The target is serine hydroxymethyltransferase from Prochlorococcus, possibly a single domain of it: MEFILFLDASEKKILDLVQKANYQVEENTPLCLIGQKFFGFLKKQQRKVVICTENAKRYGGYNFIKDKSTGGSFKTGLMIRRALRHESVHIAQECNNGKLINIFDKKKLKISPYKLEALRASTELTGELDKEYEAYAMEDNPKKIISALKKFCFVN

The starting binder is a nanobody: EVQLLESGGGLVQPGGSLRLSCAASGRTIRFYDLAWFRQAPGKERELVSEIDYEGDIYYADSVKGRFTISRDNSKNTLYLQMNSLKPEDTAVYYCNAKLFLAGGVDEYWGQGTLVTVSS

Here is the predicted structure of the unmutated complex.
Amino acid sequence: MEFILFLDASEKKILDLVQKANYQVEENTPLCLIGQKFFGFLKKQQRKVVICTENAKRYGGYNFIKDKSTGGSFKTGLMIRRALRHESVHIAQECNNGKLINIFDKKKLKISPYKLEALRASTELTGELDKEYEAYAMEDNPKKIISALKKFCFVN
Amino acid sequence: EVQLLESGGGLVQPGGSLRLSCAASGRTIRFYDLAWFRQAPGKERELVSEIDYEGDIYYADSVKGRFTISRDNSKNTLYLQMNSLKPEDTAVYYCNAKLFLAGGVDEYWGQGTLVTVSS
Repeated sequence: MEFILFLDASEKKILDLVQKANYQVEENTPLCLIGQKFFGFLKKQQRKVVICTENAKRYGGYNFIKDKSTGGSFKTGLMIRRALRHESVHIAQECNNGKLINIFDKKKLKISPYKLEALRASTELTGELDKEYEAYAMEDNPKKIISALKKFCFVN
Repeated sequence: EVQLLESGGGLVQPGGSLRLSCAASGRTIRFYDLAWFRQAPGKERELVSEIDYEGDIYYADSVKGRFTISRDNSKNTLYLQMNSLKPEDTAVYYCNAKLFLAGGVDEYWGQGTLVTVSS
């Protein structure tokens, strides 16, 4: 799968844990074609994560403002890594019977005003505000995501 | 949802000026990256200028020095000042707003406003 070429060590570890938790990963499925807006999503019932690499490439090639090194491949990688991290928080929630992870709730960092607006836009589709808030609060911390996957997705 | 409504297009002579506006409604555009695209007859839509939510600006080479993009977050509005207009600037101009989500982008387009540069 091509998207693996965009992963750093942390996301490769996350991907390994996700697959070991009996989630299948698919790339560029027909659902990615419904809109160019999706870079990744979770099919909870089928236990599948979908990465829309071609959508991420297309958008990464059109945004020049913050790309100082490459015309669009830097942005493509950011979008793919963030999508995988974010959806993996939702996998950990599913492993916890669909409930919040709550690993760092007492001291969890506030999310930025930018992410609050992204949260508002995202929850118009799902309606699960608290789970989506938790995912946005954790998505930039791969160590927390790895800990959550290990804690909830592997029964011992 | 965000709705974008362009205005200010029209017929202008070469060397003239126009100011385009794009009024947003439904949500604040404070954290959206905003852009103007244009599409001339028989051509693909092309990026003209972009201003991100932090205020950093991009111009296509064909418009640098002649066009000025700006945003007024308090009025929820994007602007394009177009000076020294040329016949090749004739196109439908579209407003675009993008917000990056974790698993995608929340992107909206306006309906377009026609700019004709002709004697």

The site is mostly helical, including target Tyr59, His86, Tyr114 and Glu117, and also takes in the stretch from target Gln36 to Gly40. The binder reaches it mainly through CDR3, one of its three binding loops. Numbering runs sequentially along each chain, not by an antibody scheme. All structures and changes in binding are computed, with no measurement to confirm them. Each trial makes swaps in the baseline, the best binder so far.

## Trial 1

What do Arg27Phe, Thr28His and Tyr58Glu do?

Result: The variant underperforms badly in silico and cannot be placed reliably. Removing Arg27's salt bridge to target Glu124 may contribute, since the other two positions only graze the target.

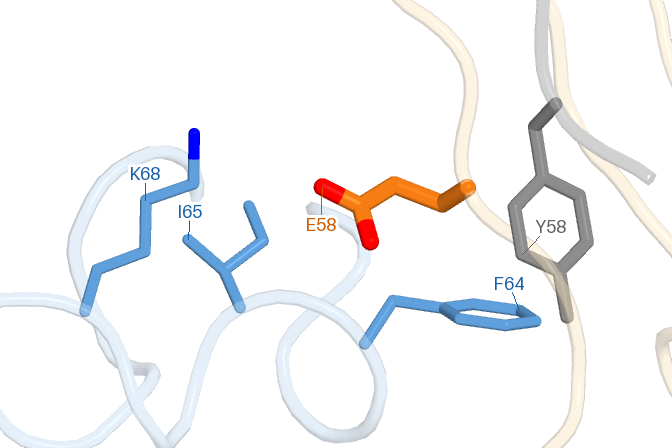
Tyr58Glu near target Phe64, Ile65 and Lys68, with the old side chain gray, the new orange and the target blue. Each close-up shows one of several predicted models, with close polar atoms joined by dashes; the text follows the consensus of the predictions, so the two can differ.

## Trial 2

How do Phe31Trp, Phe100Tyr and Leu101Gly fare?

Result: They underperform heavily in silico, leaving the binding mode uncertain. Three hydrophobic contacts are disturbed together: Phe31 with target Pro113 and Tyr114, Phe100 with target Tyr59 and Met79, and Leu101 with target Ala118.

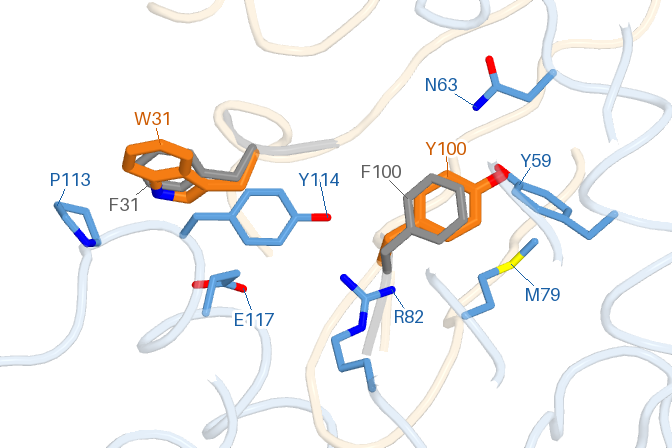
Phe100Tyr and Phe31Trp, overlaid on the baseline pose, near target Tyr59, Met79 and Tyr114.

## Trial 3

What follows from Tyr58Arg, Leu99Phe, Gly103Ser and Asp106Leu?

Result: This design outperforms the start in silico and becomes the baseline. Ser103 keeps glycine's backbone hydrogen bonds to target Phe39 and Gly40, while adding a hydrogen bond to target Glu87 and contact with Ala83. Phe99 covers target Ala118 as well as Tyr114 and Glu117. Arg58 meets target Asn63, and Leu106 only brushes target Ala121. Positions 99 and 103 plausibly help, though neither is tested alone.

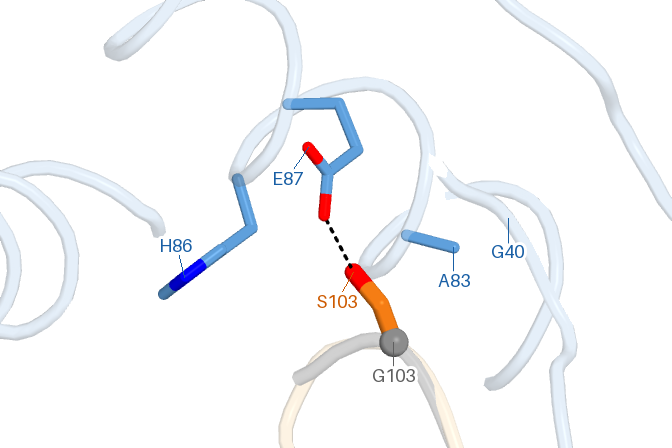
Gly103Ser among target Gly40, Ala83, His86 and Glu87.

## Trial 4

What about Arg27Gln, Arg30Val, Ala102Asp and Ser103Trp?

Result: In silico, the set underperforms. Trp103 reaches target Phe38 and His86 but forfeits the bond to Glu87. Asp102 pairs with target Arg82, yet sits near the like charge of Glu139. Gln27 trades the salt bridge to target Glu124 for a hydrogen bond to Arg120. The new contacts apparently fail to repay the losses.

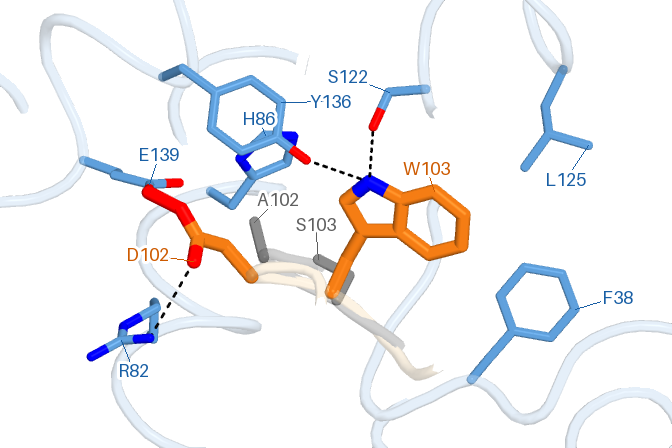
Ser103Trp and Ala102Asp near target Phe38, Arg82, His86 and Glu139.

## Trial 5

How does the binder respond to Tyr59Phe, Phe99Ser and Ser103Arg?

Result: It underperforms by a wide margin in silico. Arg103 forms salt bridges with target Glu87 and Glu132, but its backbone lets go of target Gly40. Ser99 loses the ring's contacts, and the Arg27 salt bridge and Ala102's hydrogen bond to target Tyr136 vanish. Added charge pairs seem a poor substitute for close fit.

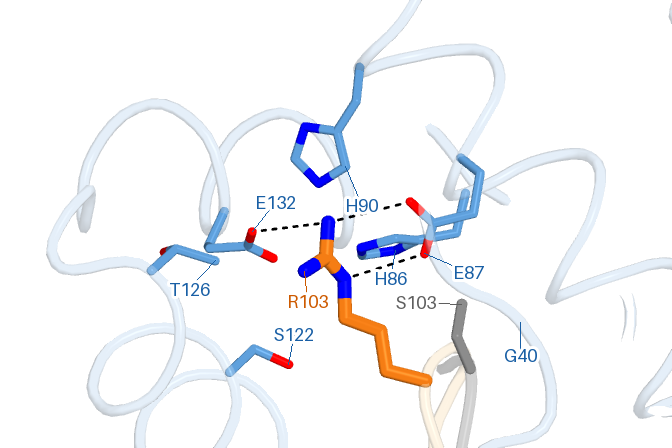
Ser103Arg near target His86, Glu87, His90 and Glu132.

## Trial 6

What happens with Phe31Ala, Phe99Glu, Leu101Ser and Leu106Ala?

Result: The design underperforms severely in silico, with no dependable placement. The swaps probably strip the nonpolar cover from target Tyr114 and Ala118, and Glu99 could repel target Glu117.

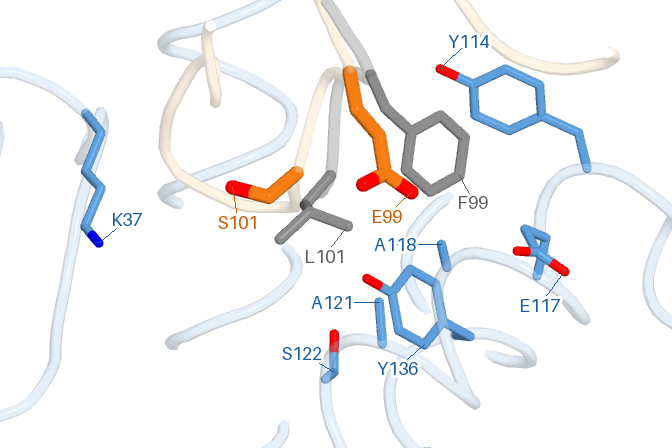
Phe99Glu and Leu101Ser, overlaid on the baseline pose, near target Tyr114, Glu117 and Ala118.

## Trial 7

How do Phe100Tyr, Val105Gly and Leu106Asn compare?

Result: These greatly underperform in silico, and the complex is left unresolved. Phe100 and Val105 both rest against target Phe39 and Tyr59 in the baseline. An added hydroxyl may suit that patch poorly, while glycine removes a side chain and could loosen the backbone pairing with target Lys37.

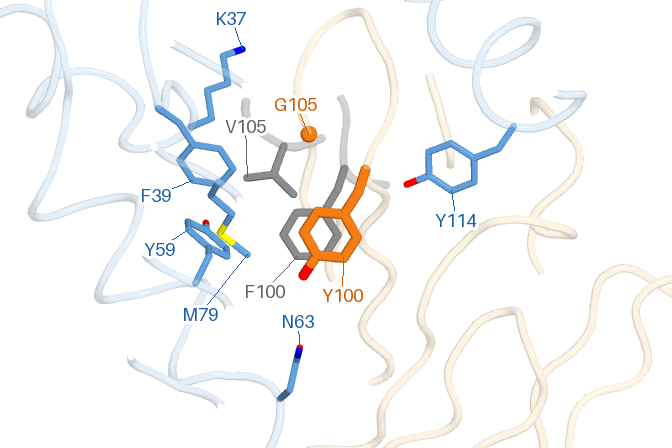
Phe100Tyr and Val105Gly, overlaid on the baseline pose, near target Lys37, Phe39 and Tyr59.

## Trial 8

What comes of Phe31Val, Tyr53Ser, Leu101Asp and Ser103Gly?

Result: The variant strongly underperforms in silico and has no trustworthy pose. Two rings that contact target Tyr114 disappear, and a charge replaces leucine beside target Ala118. Gly103 is a less likely cause, since the starting binder docks with it.

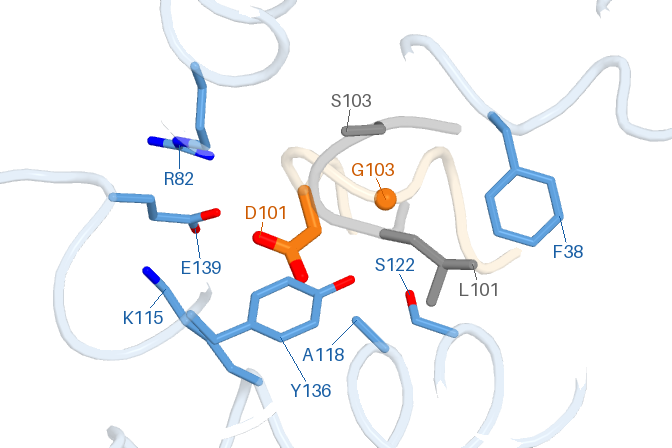
Ser103Gly and Leu101Asp near target Phe38, Ala118 and Tyr136.

## Trial 9

Where do Arg30Glu, Arg58Asn, Ser103Phe and Leu106Ile lead?

Result: They underperform in silico. Like tryptophan, Phe103 contacts target Phe38 and His86 but cannot bond to Glu87. Ala102 loses its hydrogen bond to target Tyr136, suggesting that the ring shifts the loop. Asn58 leaves target Asn63, while Ile106 picks up target Gln36.

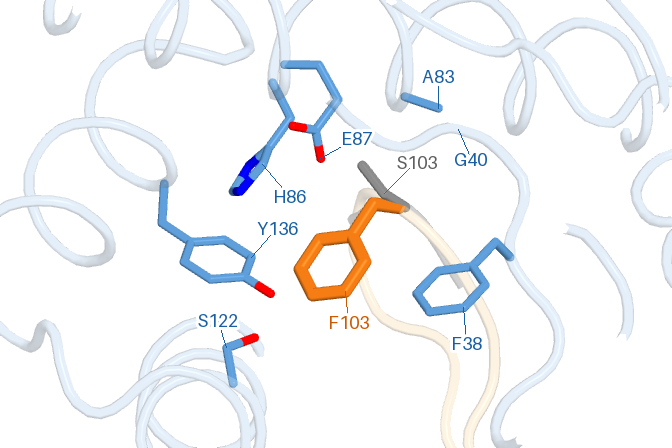
Ser103Phe near target Phe38, His86, Glu87 and Ser122.

## Trial 10

What is the effect of Arg27Ser, Arg30Lys, Glu50Leu and Leu101Asn?

Result: The baseline stays, as this variant underperforms in silico. Leu50 settles against target Tyr62 and Phe64, and Asn101 hydrogen-bonds to target Gln36 while still touching Ala118. Possibly outweighing this, Ser27 loses the salt bridge, Ser103 releases target Gly40, and Lys98 parts from target Tyr59.

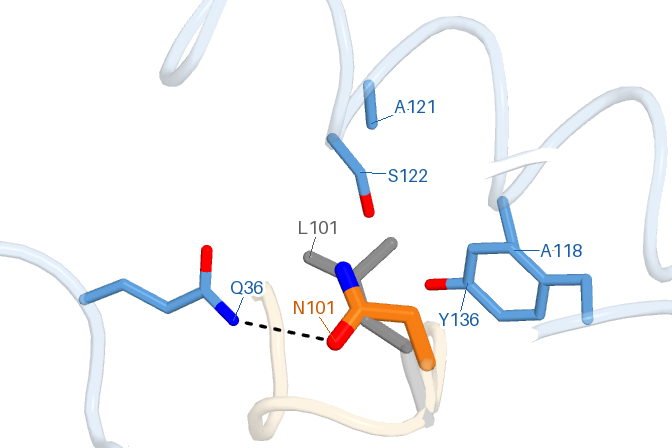
Leu101Asn near target Gln36, Ala118 and Ala121.

## Trial 11

And Phe31Val, Arg58Ile and Ser103Leu?

Result: Together they underperform sharply in silico, and docking is uncertain. Valine may be too short to cover target Pro113 and Tyr114, and leucine offers target Glu87 no side-chain hydrogen bond.

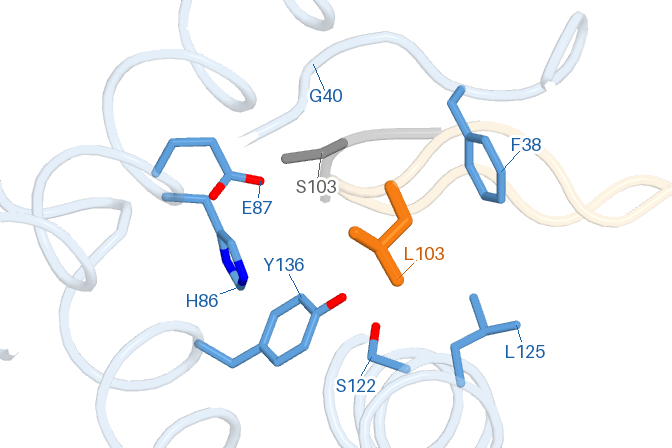
Ser103Leu near target Gly40, His86 and Glu87.

## Trial 12

How do Arg27Gln, Phe99Trp, Ala102Lys and Val105Leu perform?

Result: In silico they underperform drastically, without a credible pose. Three CDR3 contact residues grow at once, so crowding is plausible, particularly where small Ala102 sits against target His86 and Tyr136.

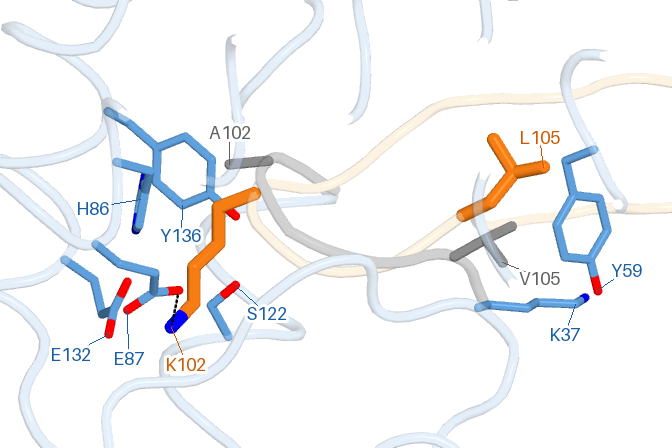
Ala102Lys and Val105Leu near target Lys37, Tyr59, His86 and Tyr136.

## Trial 13

What do Arg58Ser, Phe100Asn, Leu101Ala and Leu106Gly bring?

Result: The binder underperforms by far in silico, with its position undetermined. All four side chains shrink, and polar Asn100 is unlikely to replace a ring lying against target Phe39, Tyr59 and Met79.

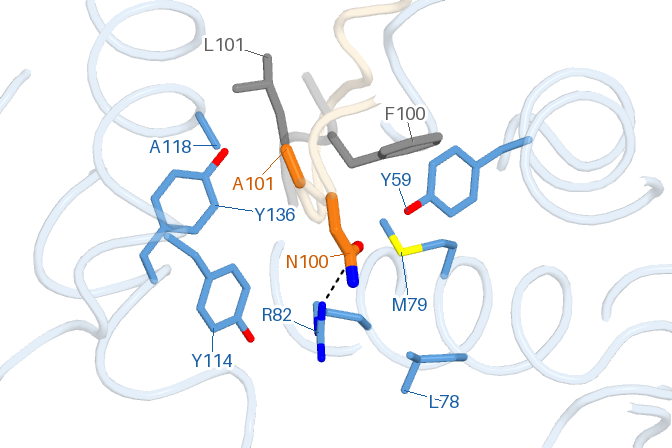
Phe100Asn and Leu101Ala near target Tyr59, Met79 and Ala118.

## Trial 14

What happens with Thr28Ser, Tyr32Lys and Glu54Trp?

Result: The variant outperforms the baseline in silico and replaces it. None of the old side chains held a lasting contact. Lys32 now forms a salt bridge with target Glu117, the likeliest source of the gain, although it is not isolated. Ser28 skims the same glutamate, Trp54 makes no persistent contact, and Leu106 reaches target Gln36.

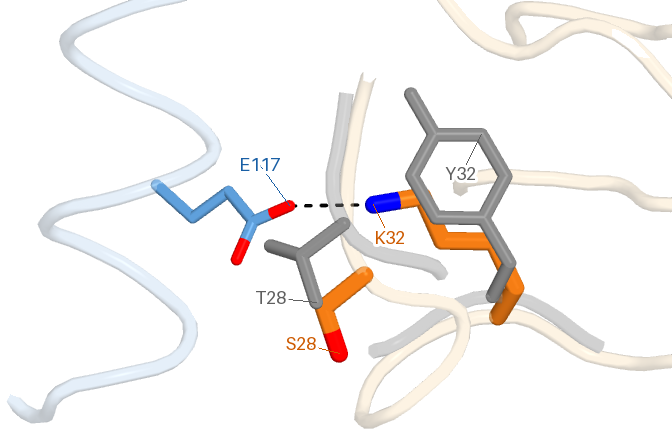
Tyr32Lys and Thr28Ser beside target Glu117.

## Trial 15

How do Phe31Tyr, Asp33His and Leu101Phe fare?

Result: They underperform substantially in silico. His33 gives up a salt bridge to target Lys75, and Tyr31 loses touch with target Glu117. Phe101 extends to target Ala121 and Leu125, but Tyr53 leaves target Tyr114, and Ser103 loses target Ala83 and its bond to Gly40.

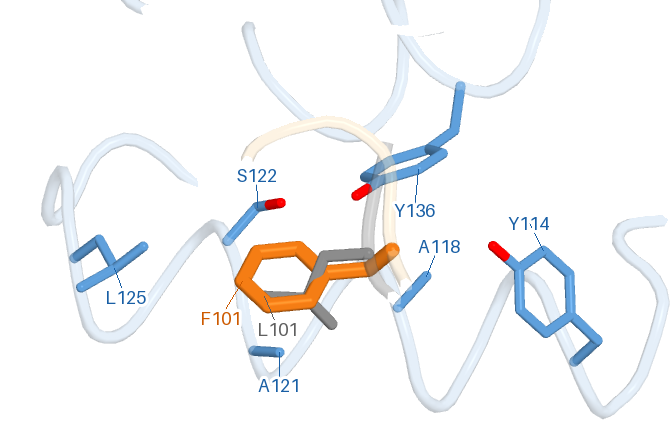
Leu101Phe near target Ala118, Ala121 and Leu125.

## Trial 16

What follows from Arg27Tyr, Arg58Lys and Leu101Phe?

Result: This set heavily underperforms in silico. Tyr27 drops the salt bridge to target Glu124, while Lys58 moves from target Tyr62 to Asn63, Phe64 and Thr70. Phe101 again reaches further as Tyr53 loses target Tyr114 and Ser103 loses target Ala83. The repetition suggests that this ring pushes other contacts out of place.

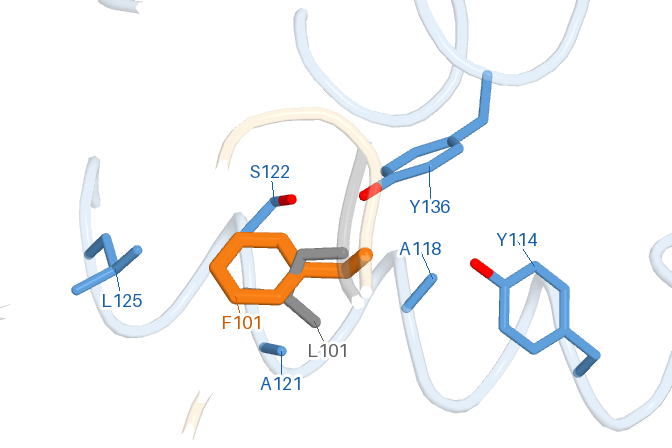
Leu101Phe with target Tyr114, Ala118, Ala121 and Leu125.

## What the target wants

The best design comes from trial 14 and carries Thr28Ser, Tyr32Lys, Glu54Trp, Tyr58Arg, Leu99Phe, Gly103Ser and Asp106Leu. It far outperforms the start in silico, with moderate confidence in its modelled interface.

Its sequence is: EVQLLESGGGLVQPGGSLRLSCAASGRSIRFKDLAWFRQAPGKERELVSEIDYWGDIRYADSVKGRFTISRDNSKNTLYLQMNSLKPEDTAVYYCNAKFFLASGVLEYWGQGTLVTVSS

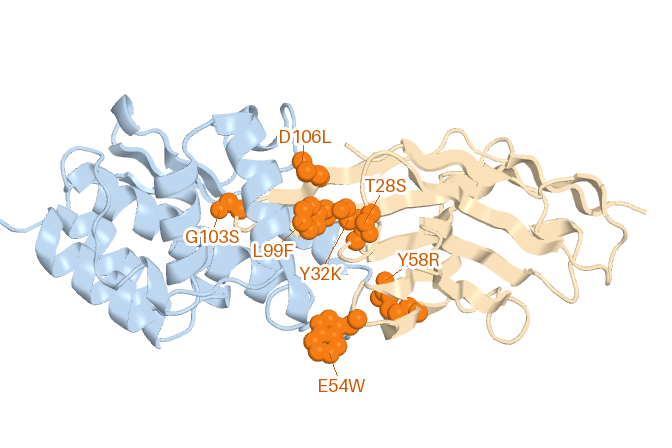
The final complex, with the target pale blue, the binder pale orange and the changed side chains as orange spheres.

Because swaps come in groups, each position's needs are inferred. The predictions favor a hydrophobic core: binder Phe31, Tyr53 and Phe99 around target Tyr114, Leu101 on target Ala118, and Phe100 and Val105 against target Phe39 and Tyr59. They favor small residues at binder 102 and 103, with alanine against target Tyr136 and serine bonding to target Glu87, while the CDR3 backbone pairs with target Lys37, Phe39 and Gly40. In CDR1, they favor complementary charges: Arg27, Lys32 and Asp33 opposite target Glu124, Glu117 and Lys75.

The predictions argue against bulk at binder 102 and 103, a ring at 101, smaller or more polar core residues, and new contacts that come at the cost of existing hydrogen bonds and salt bridges.